Researcher: The target is an AlpA family transcriptional regulator from Pseudomonadota: MQSQPVTLIRRVELQRRVGLSKSAIYDRLDPKSTRHDPSFPRPVSLGGGRAVGFLEHEVDAYIAALVEASRAAA

The starting antibody Fv, numbered sequentially along each chain, is: VH: QVKLVQSGAEVKKPGASVKVSCKASGYGFTNADYAWVRQAPGQGLEWIGEILRGFTGANYAQKFQGRATMTADTSTSTVYMELSSLRSEDTAVYYCARYDRRPPGEEVWGQGTTVTVSS VL: DIQMTQSPSSLSASVGDRVTITCQASQDVMAYVNWYQQKPGKAPKLLIYYADKLVSGVPSRFSGSGSGTDYTFTISSLQPEDIATYYCQQTFFTASTFGGGTKVEIK

Backbone model:
Amino acid sequence: MQSQPVTLIRRVELQRRVGLSKSAIYDRLDPKSTRHDPSFPRPVSLGGGRAVGFLEHEVDAYIAALVEASRAAA
Amino acid sequence: QVKLVQSGAEVKKPGASVKVSCKASGYGFTNADYAWVRQAPGQGLEWIGEILRGFTGANYAQKFQGRATMTADTSTSTVYMELSSLRSEDTAVYYCARYDRRPPGEEVWGQGTTVTVSS
Amino acid sequence: DIQMTQSPSSLSASVGDRVTITCQASQDVMAYVNWYQQKPGKAPKLLIYYADKLVSGVPSRFSGSGSGTDYTFTISSLQPEDIATYYCQQTFFTASTFGGGTKVEIK
């Protein structure tokens, strides 16, 4: 399981996959936002700068949880 | 009500591997993240990694990438951390901790497992 | 992995004193900061999460504040039972990081 390659995706691709705007992503991450989602994928620091990526397996798990929640509510 | 019970103390030689277990009791085994943290004698806390809820993946501190492996067994409600290529610097108490992201204020720690690496 | 620089490494204060401990992150951690208390021979105990949220049952003399890269933990009136080592932790990035710890003693 852990021998699988780790894939990083950048914010723009995250936006595409989860269907959220840039501001909506940051609202999900910000604990002070009324839209804060503690389960939202957390970033990986890309070195000493401000660049961040997201781990694909965390994004996939998040999307799977959204889909499962939607099907349970239907 | 959730409790974490860890395996007993281990003594290992340099170059060996150790696998520490952390058995969860209570509910929601797969609905939480499980972290591993170590503490060398007289030193601070060092985060090793975590296995994610649903056990679909794990995150590791860069220092442990390639040496640490975290797994889970849902049939026994047990998470494992294996550390390979042991060195004397790996001598520490190893803790597992369970936390929910909702709500994040309820965190449970195991009692710790002493691992000693000596010639 | 990001660094959490915790200060001071140790301090000694009198009962009733205000005690302040700081952590500086090498990058913005968006208030994803925990504070822990650890007594000798015991696992750490979570006191504060999201920088300023007090865990249920933790005495109100403990508090936290901060944003961005700079975070502060305060004991408003030090009690004898507060002798411990305190740690900050960032949980914003997928690879979490602890500060180096602060040993608090009573004079």

Modeller: All structures and binding outcomes here come from prediction, not measurement.

Researcher: Light Phe93 rests on target Pro43, Val44 and Ser45. Where does Phe93→Tyr land relative to the starting design, our template?

Modeller: About level in predicted binding, so the template stays. Tyrosine covers the same three residues, suggesting that the ring does the work and the hydroxyl adds little.

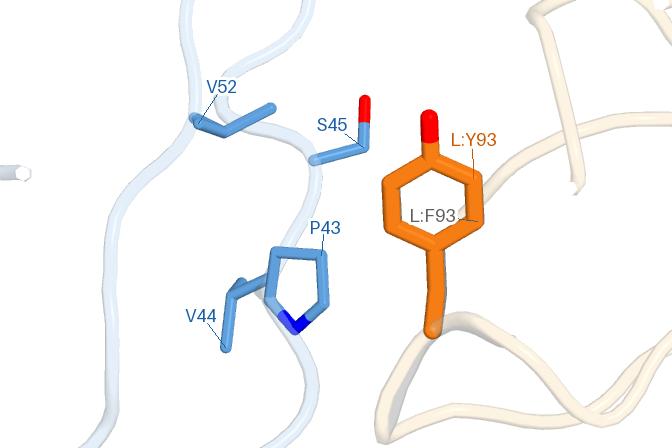
Light Phe93→Tyr beside target Pro43, Val44 and Ser45, with the old side chain gray, the new one orange and target residues blue. Each close-up shows one of several predicted models, with close polar atoms joined by dashes; the discussion ignores those that don't recur across predictions.

Researcher: Light Tyr50 lies against target Pro31 and His36, and light Asp52 forms a salt bridge with target Lys32. Do Tyr50→Ser and Asp52→Asn make the binder less sticky?

Modeller: Yes, it is predicted to be less sticky, and no reliable pose emerges. Losing the ring, the charge or both could be responsible.

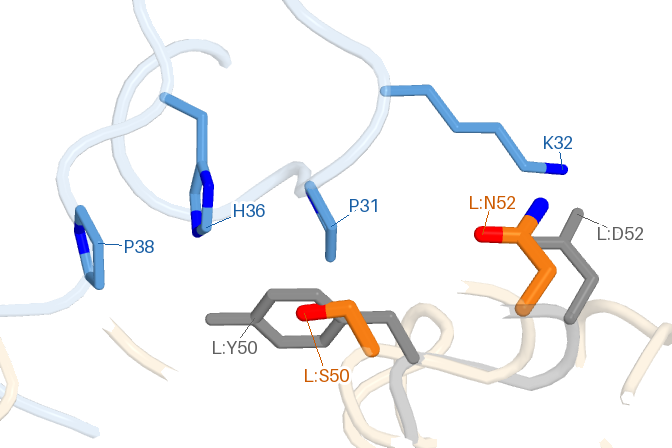
Light Tyr50→Ser and Asp52→Asn with target Pro31, Lys32 and His36.

Researcher: Heavy Gly28 has no steady contact, while light Thr94 touches target Arg42, Val44 and Leu55 and hydrogen-bonds to Pro43, backbone to backbone. Should Gly28→Thr with Thr94→Val bind worse?

Modeller: No, it is expected to bind better, and becomes the template. Val94 keeps those contacts, while light Met30 gains target Tyr26 and light Phe93 gains target Val52. Valine plausibly suits its greasy neighbours, though heavy Thr28, still without steady contact, may help indirectly.

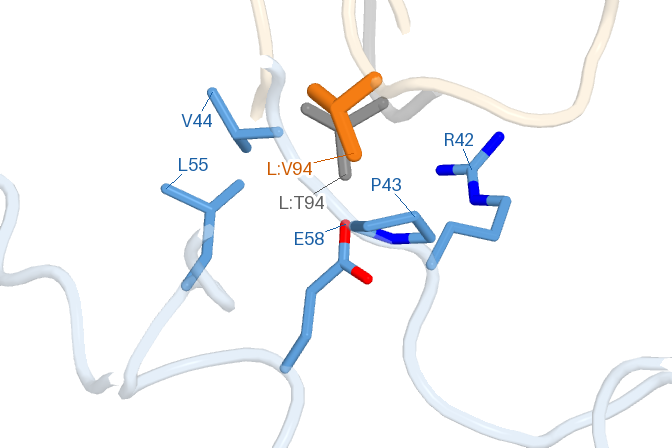
Light Thr94→Val among target Arg42, Pro43, Val44 and Leu55.

Researcher: What affinity change is expected from light Tyr50→Trp, at the position covering target Pro31 and His36?

Modeller: None to speak of in the prediction, so Tyr50 stays. Tryptophan also reaches target Pro38, but losses elsewhere may offset that, including a salt bridge from heavy Arg102 to target Asp37.

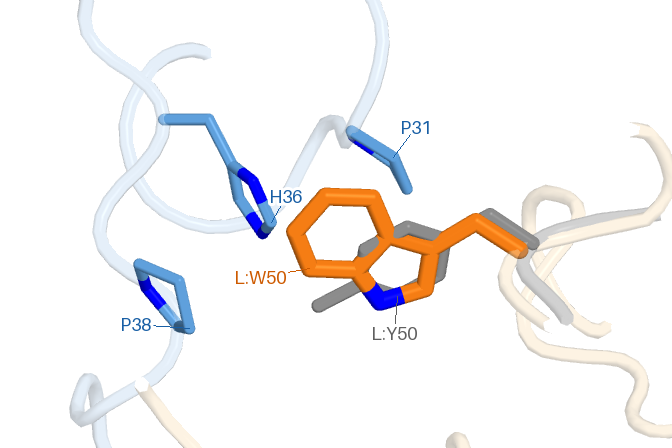
Light Tyr50→Trp with target Pro31, His36 and Pro38.

Researcher: Heavy Thr56 grazes target Ala61, and light Phe92 sits on target Leu29 and Pro43. Should Thr56→Trp with Phe92→Tyr go into affinity maturation?

Modeller: No, the pair is predicted to undermine binding. The antibody docks differently, with Trp56 on target Arg10 and Ala51, and Tyr92 against target Leu20, Ser21, Ala24 and Arg28. Either larger side chain might fit the original site poorly.

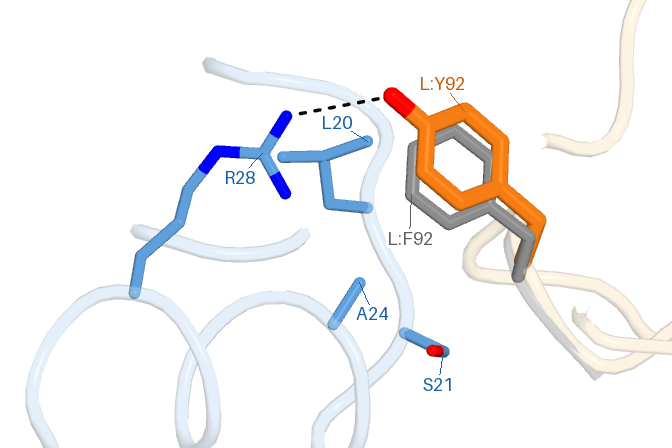
Light Phe92→Tyr near target Leu20, Ser21, Ala24 and Arg28, with the old binder laid onto the new pose.

Researcher: Heavy Arg101 leans on target Pro38 and hydrogen-bonds to its backbone, close to the like charge of target Arg42. Where does Arg101→Ile land?

Modeller: Below the template in predicted binding. The pose shifts, isoleucine only brushes Pro38, and light Phe92 loses target Leu29. Arginine's reach and polar tip seem to be worth any repulsion.

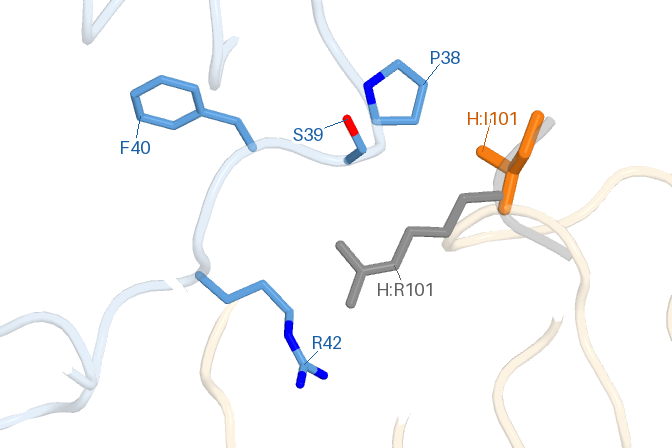
Heavy Arg101→Ile near target Pro38 and Arg42.

Researcher: Back at heavy Thr56, which just grazes target Ala61, does Thr56→Gly make the binder less sticky?

Modeller: No, it is modelled as stickier, and this is the new template. Glycine makes no steady contact, but neighbouring heavy Phe55 now settles on Ala61. Extra room or backbone freedom probably lets the loop seat that ring against the target helix.

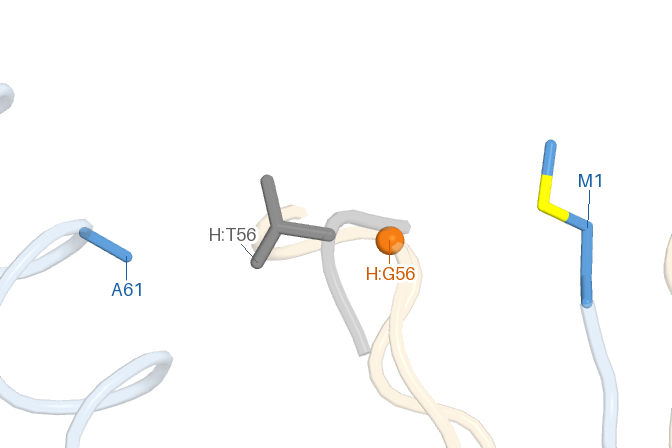
Heavy Thr56→Gly near target Ala61.

Researcher: Heavy Phe55 now lies on target Glu58 and Ala61, and light Tyr50 on target Pro31 and His36. Should Phe55→Tyr with Tyr50→Met bind worse?

Modeller: Yes, worse than the template by prediction. Tyr55 contacts target Ser39, Ala61 and Tyr62, while Met50 holds only Pro31, and light Asp52 loses its salt bridge to target Lys32. Since tryptophan is tolerated at light 50, the missing ring is a reasonable suspect, but Tyr55 may share the blame.

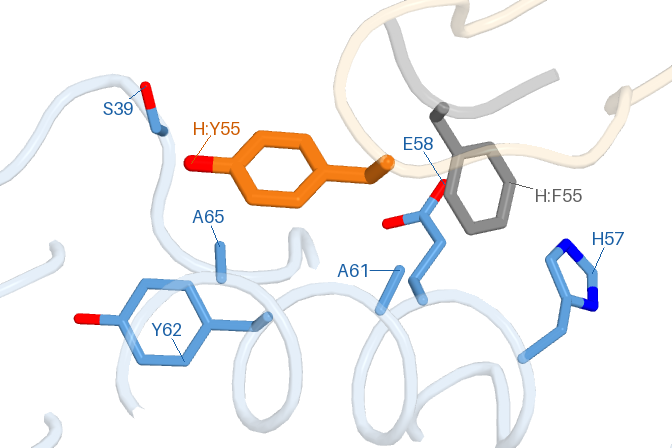
Heavy Phe55→Tyr with target Ser39, Glu58, Ala61 and Tyr62.

Researcher: Heavy Phe29 has no steady contact with the target. What affinity change is expected from Phe29→Leu?

Modeller: A large predicted decrease, with no dependable pose. Target contacts don't explain it. In antibodies this phenylalanine usually tucks inward beneath the first heavy loop, so leucine may support the binding surface less well.

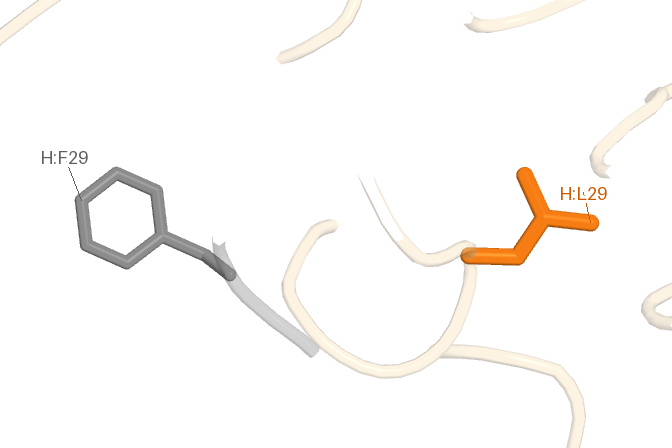
Heavy Phe29→Leu laid onto the earlier pose, with no target residue close enough to draw.

Researcher: Heavy Arg101 touches target Pro38 and Arg42. Light Tyr32 covers target Leu29 and Pro31 and hydrogen-bonds to His36 and the Leu29 backbone. Should Arg101→Gln with Tyr32→Trp go into maturation?

Modeller: No, predicted binding falls sharply and the pose is uncertain. Glutamine is shorter than arginine, and tryptophan adds bulk while lacking tyrosine's hydroxyl. Either could disrupt the fit.

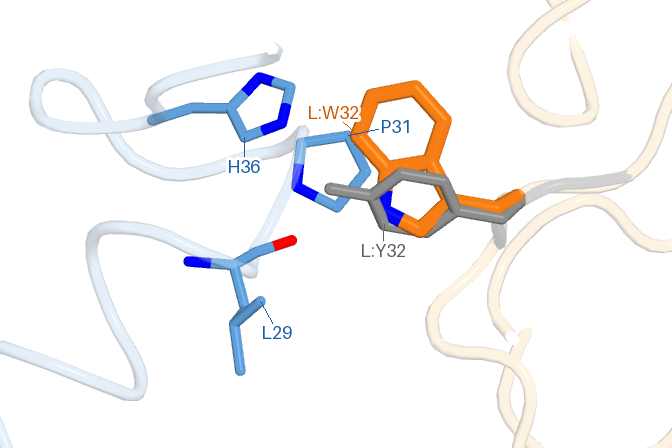
Light Tyr32→Trp laid onto the earlier pose, with target Leu29, Pro31 and His36.

Researcher: Heavy Asn59 hydrogen-bonds to target Glu58, while heavy Asp33 and Pro103 make no steady contact. Where does a candidate with Asp33→Asn, Asn59→Asp and Pro103→Asn land?

Modeller: Above the template in predicted binding, so all three carry forward. Asp59 touches target Leu55 and hydrogen-bonds to His57, though it sits near negative Glu58. Neither new asparagine makes steady contact. Target Arg42 gains packing from light Tyr32 and a hydrogen bond from the light Thr91 backbone, but loses its salt bridge to heavy Glu50. Heavy Arg102 also lets go of target Asp37 and Pro38. With such mixed changes, no single swap earns the credit.

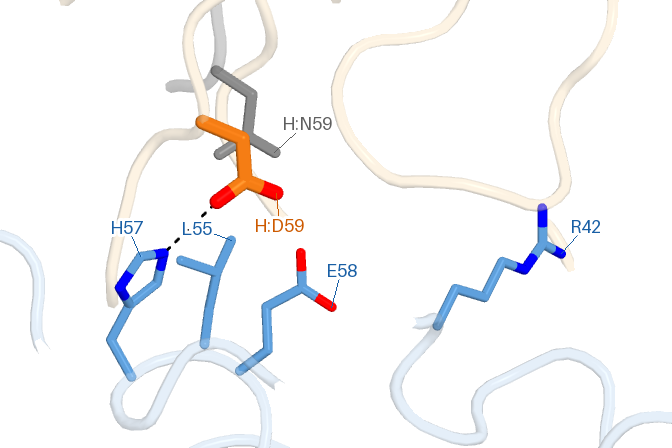
Heavy Asn59→Asp with target Arg42, Leu55, His57 and Glu58.

Researcher: Heavy Arg53 skims target Ser39 and Ala65, and light Phe92 rests on target Leu29 and Pro43. Do Arg53→Leu and Phe92→Ile make the binder less sticky?

Modeller: Yes, far less sticky in the prediction, with no trustworthy pose. Branched isoleucine may not span Leu29 and Pro43 as a flat ring does, though losing the arginine could matter too.

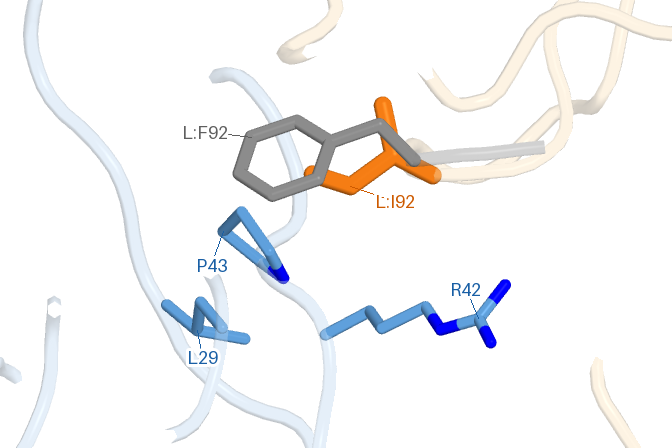
Light Phe92→Ile laid onto the earlier pose, with target Leu29, Arg42 and Pro43.

Researcher: The backbone of light Thr91 hydrogen-bonds to target Arg42. Should Thr91→Asp bind worse than the template?

Modeller: Yes, it is expected to bind much worse, and its placement is unclear. An acid near arginine sounds attractive, but the existing bond uses the backbone. The new charge may instead be buried unpaired or distort the loop.

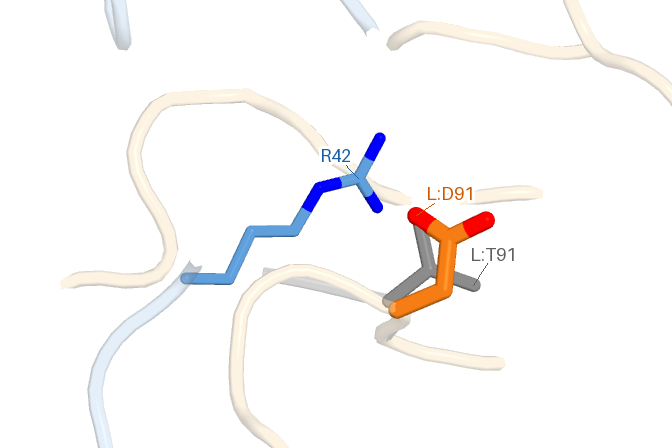
Light Thr91→Asp laid onto the earlier pose, with target Arg42.

Researcher: What affinity change is expected from heavy Arg101→Tyr, where the arginine lies along target Pro38 and Arg42?

Modeller: A steep predicted drop, without a convincing pose. A rigid ring, like the shorter isoleucine, apparently cannot replace a long, flexible, charged side chain here.

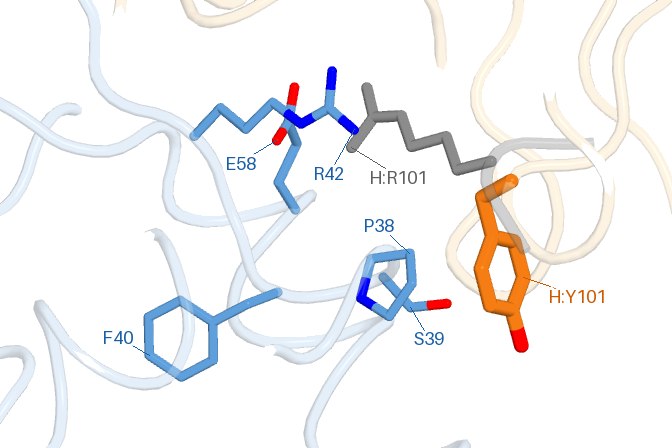
Heavy Arg101→Tyr laid onto the earlier pose, with target Pro38, Ser39, Phe40 and Arg42.

Researcher: Heavy Glu50 and Asp59 both sit near target Glu58, and Asp59 also contacts target Leu55 and His57. Should Glu50→Asp with Asp59→Asn go into maturation?

Modeller: Yes, the pair is predicted to boost binding and becomes the template. Asp50 has no steady contact, the restored Asn59 only brushes Leu55 and Glu58, and light Met30 gains target Leu29. Shortening one acid and neutralising the other probably eases repulsion from Glu58. Asp59 may therefore have been a passenger in the earlier gain.

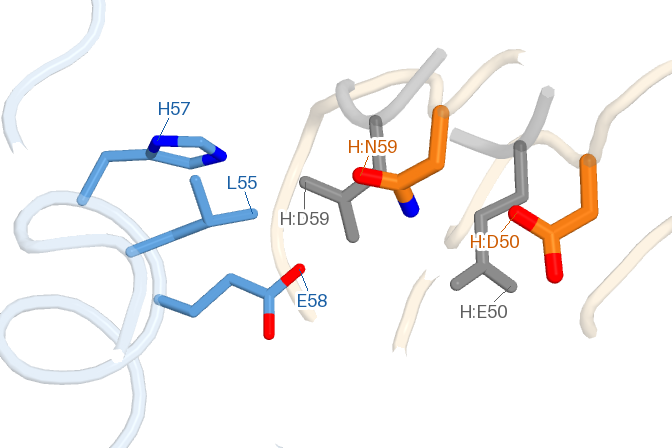
Heavy Asp59→Asn and Glu50→Asp with target Leu55, His57 and Glu58.

Researcher: Heavy Arg101 still touches target Pro38 and Arg42, and light Tyr32 engages target Leu29, Pro31, His36 and Arg42. Where does Arg101→Gln with Tyr32→Met land?

Modeller: Far below the template in predicted binding. Gln101 keeps only Pro38, and Met32 only Pro31. Both lose Arg42 and tyrosine's two hydrogen bonds vanish, so both swaps may contribute.

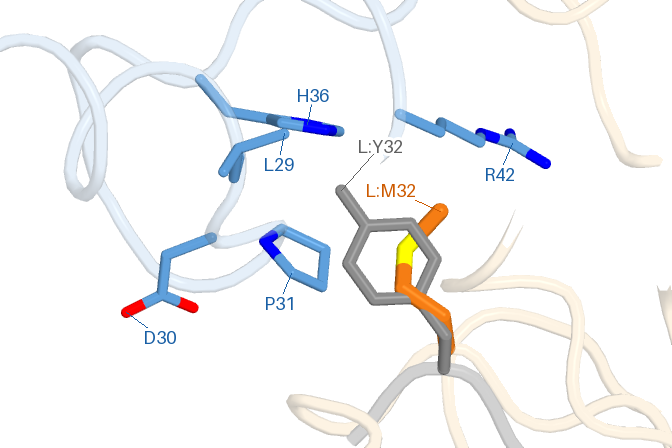
Light Tyr32→Met with target Leu29, Pro31, His36 and Arg42.

Researcher: Light Met30 nestles against target Tyr26, Leu29 and Asp30, and light Phe92 against target Leu29 and Pro43. Do Met30→Glu and Phe92→Tyr make the binder less sticky?

Modeller: Yes, much less sticky as modelled, and the pose shifts. Glu30 only skims target Pro31, Tyr92 holds just Pro43, and heavy Phe55 leaves target Ala61. An acid likely suits a greasy patch beside Asp30 poorly, though Tyr92 also appears in an earlier weaker candidate.

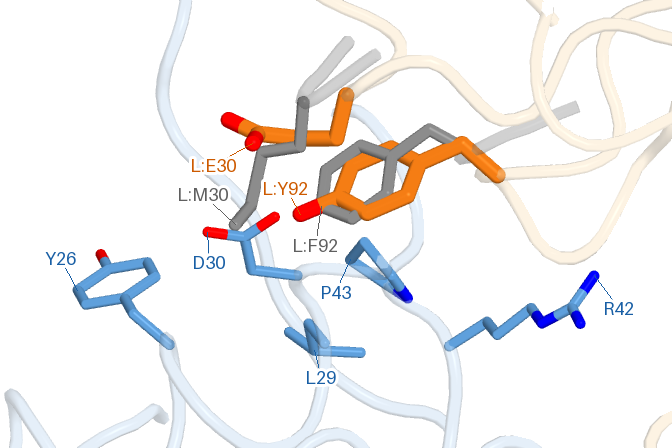
Light Phe92→Tyr and Met30→Glu with target Tyr26, Leu29, Asp30 and Pro43.

Researcher: Heavy Asn59 lightly touches target Leu55 and Glu58, and heavy Arg101 lies on target Pro38 and Arg42. Should Asn59→Asp with Arg101→Gln bind worse?

Modeller: Yes, far worse by prediction, and no pose is well supported. Asp59 may revive repulsion from Glu58, but it has featured in an improved candidate, whereas every candidate replacing Arg101 falls behind. Losing the arginine is the likelier cause.

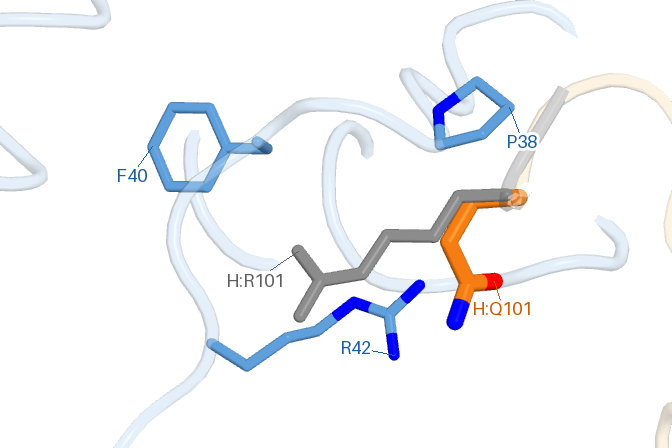
Heavy Arg101→Gln laid onto the earlier pose, with target Pro38, Phe40 and Arg42.

Researcher: Which design is best overall?

Modeller: The template carrying heavy Gly28→Thr, Asp33→Asn, Glu50→Asp, Thr56→Gly and Pro103→Asn, plus light Thr94→Val. It is predicted to bind far better than the start, with a confidently modelled interface: VH: QVKLVQSGAEVKKPGASVKVSCKASGYTFTNANYAWVRQAPGQGLEWIGDILRGFGGANYAQKFQGRATMTADTSTSTVYMELSSLRSEDTAVYYCARYDRRNPGEEVWGQGTTVTVSS VL: DIQMTQSPSSLSASVGDRVTITCQASQDVMAYVNWYQQKPGKAPKLLIYYADKLVSGVPSRFSGSGSGTDYTFTISSLQPEDIATYYCQQTFFVASTFGGGTKVEIK

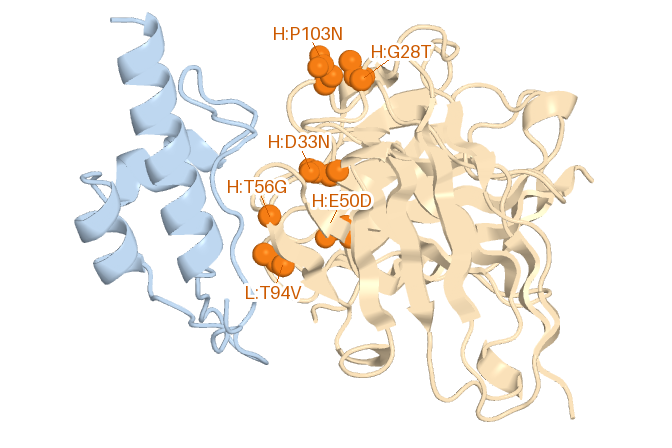
The final complex, with the target pale blue, the binder pale orange and side chains that differ from the start as orange spheres.

Researcher: What does this target want from a binder?

Modeller: The predictions favor aromatic and greasy side chains over its loops. Light Phe92, Phe93 and Val94 cover the target from Arg42 to Ser45, with backbone hydrogen bonds from light 91 and 94. Light Met30, Tyr32 and Tyr50 cover target Tyr26, Leu29, Pro31 and His36, with Tyr32 adding two hydrogen bonds. Light 93 also accepts tyrosine, and light 50 tryptophan.

On the heavy chain, they favor arginine at 101 against target Pro38 and Arg42, and glycine at 56 beside the Phe55 that rests on target Ala61. They argue against aspartate at light 91 and against trimming heavy Phe29 to leucine, even though it makes no steady contact. More tentatively, since the evidence comes from paired swaps, they favor keeping light Tyr32 and Phe92, and keeping acids away from target Asp30 and Glu58.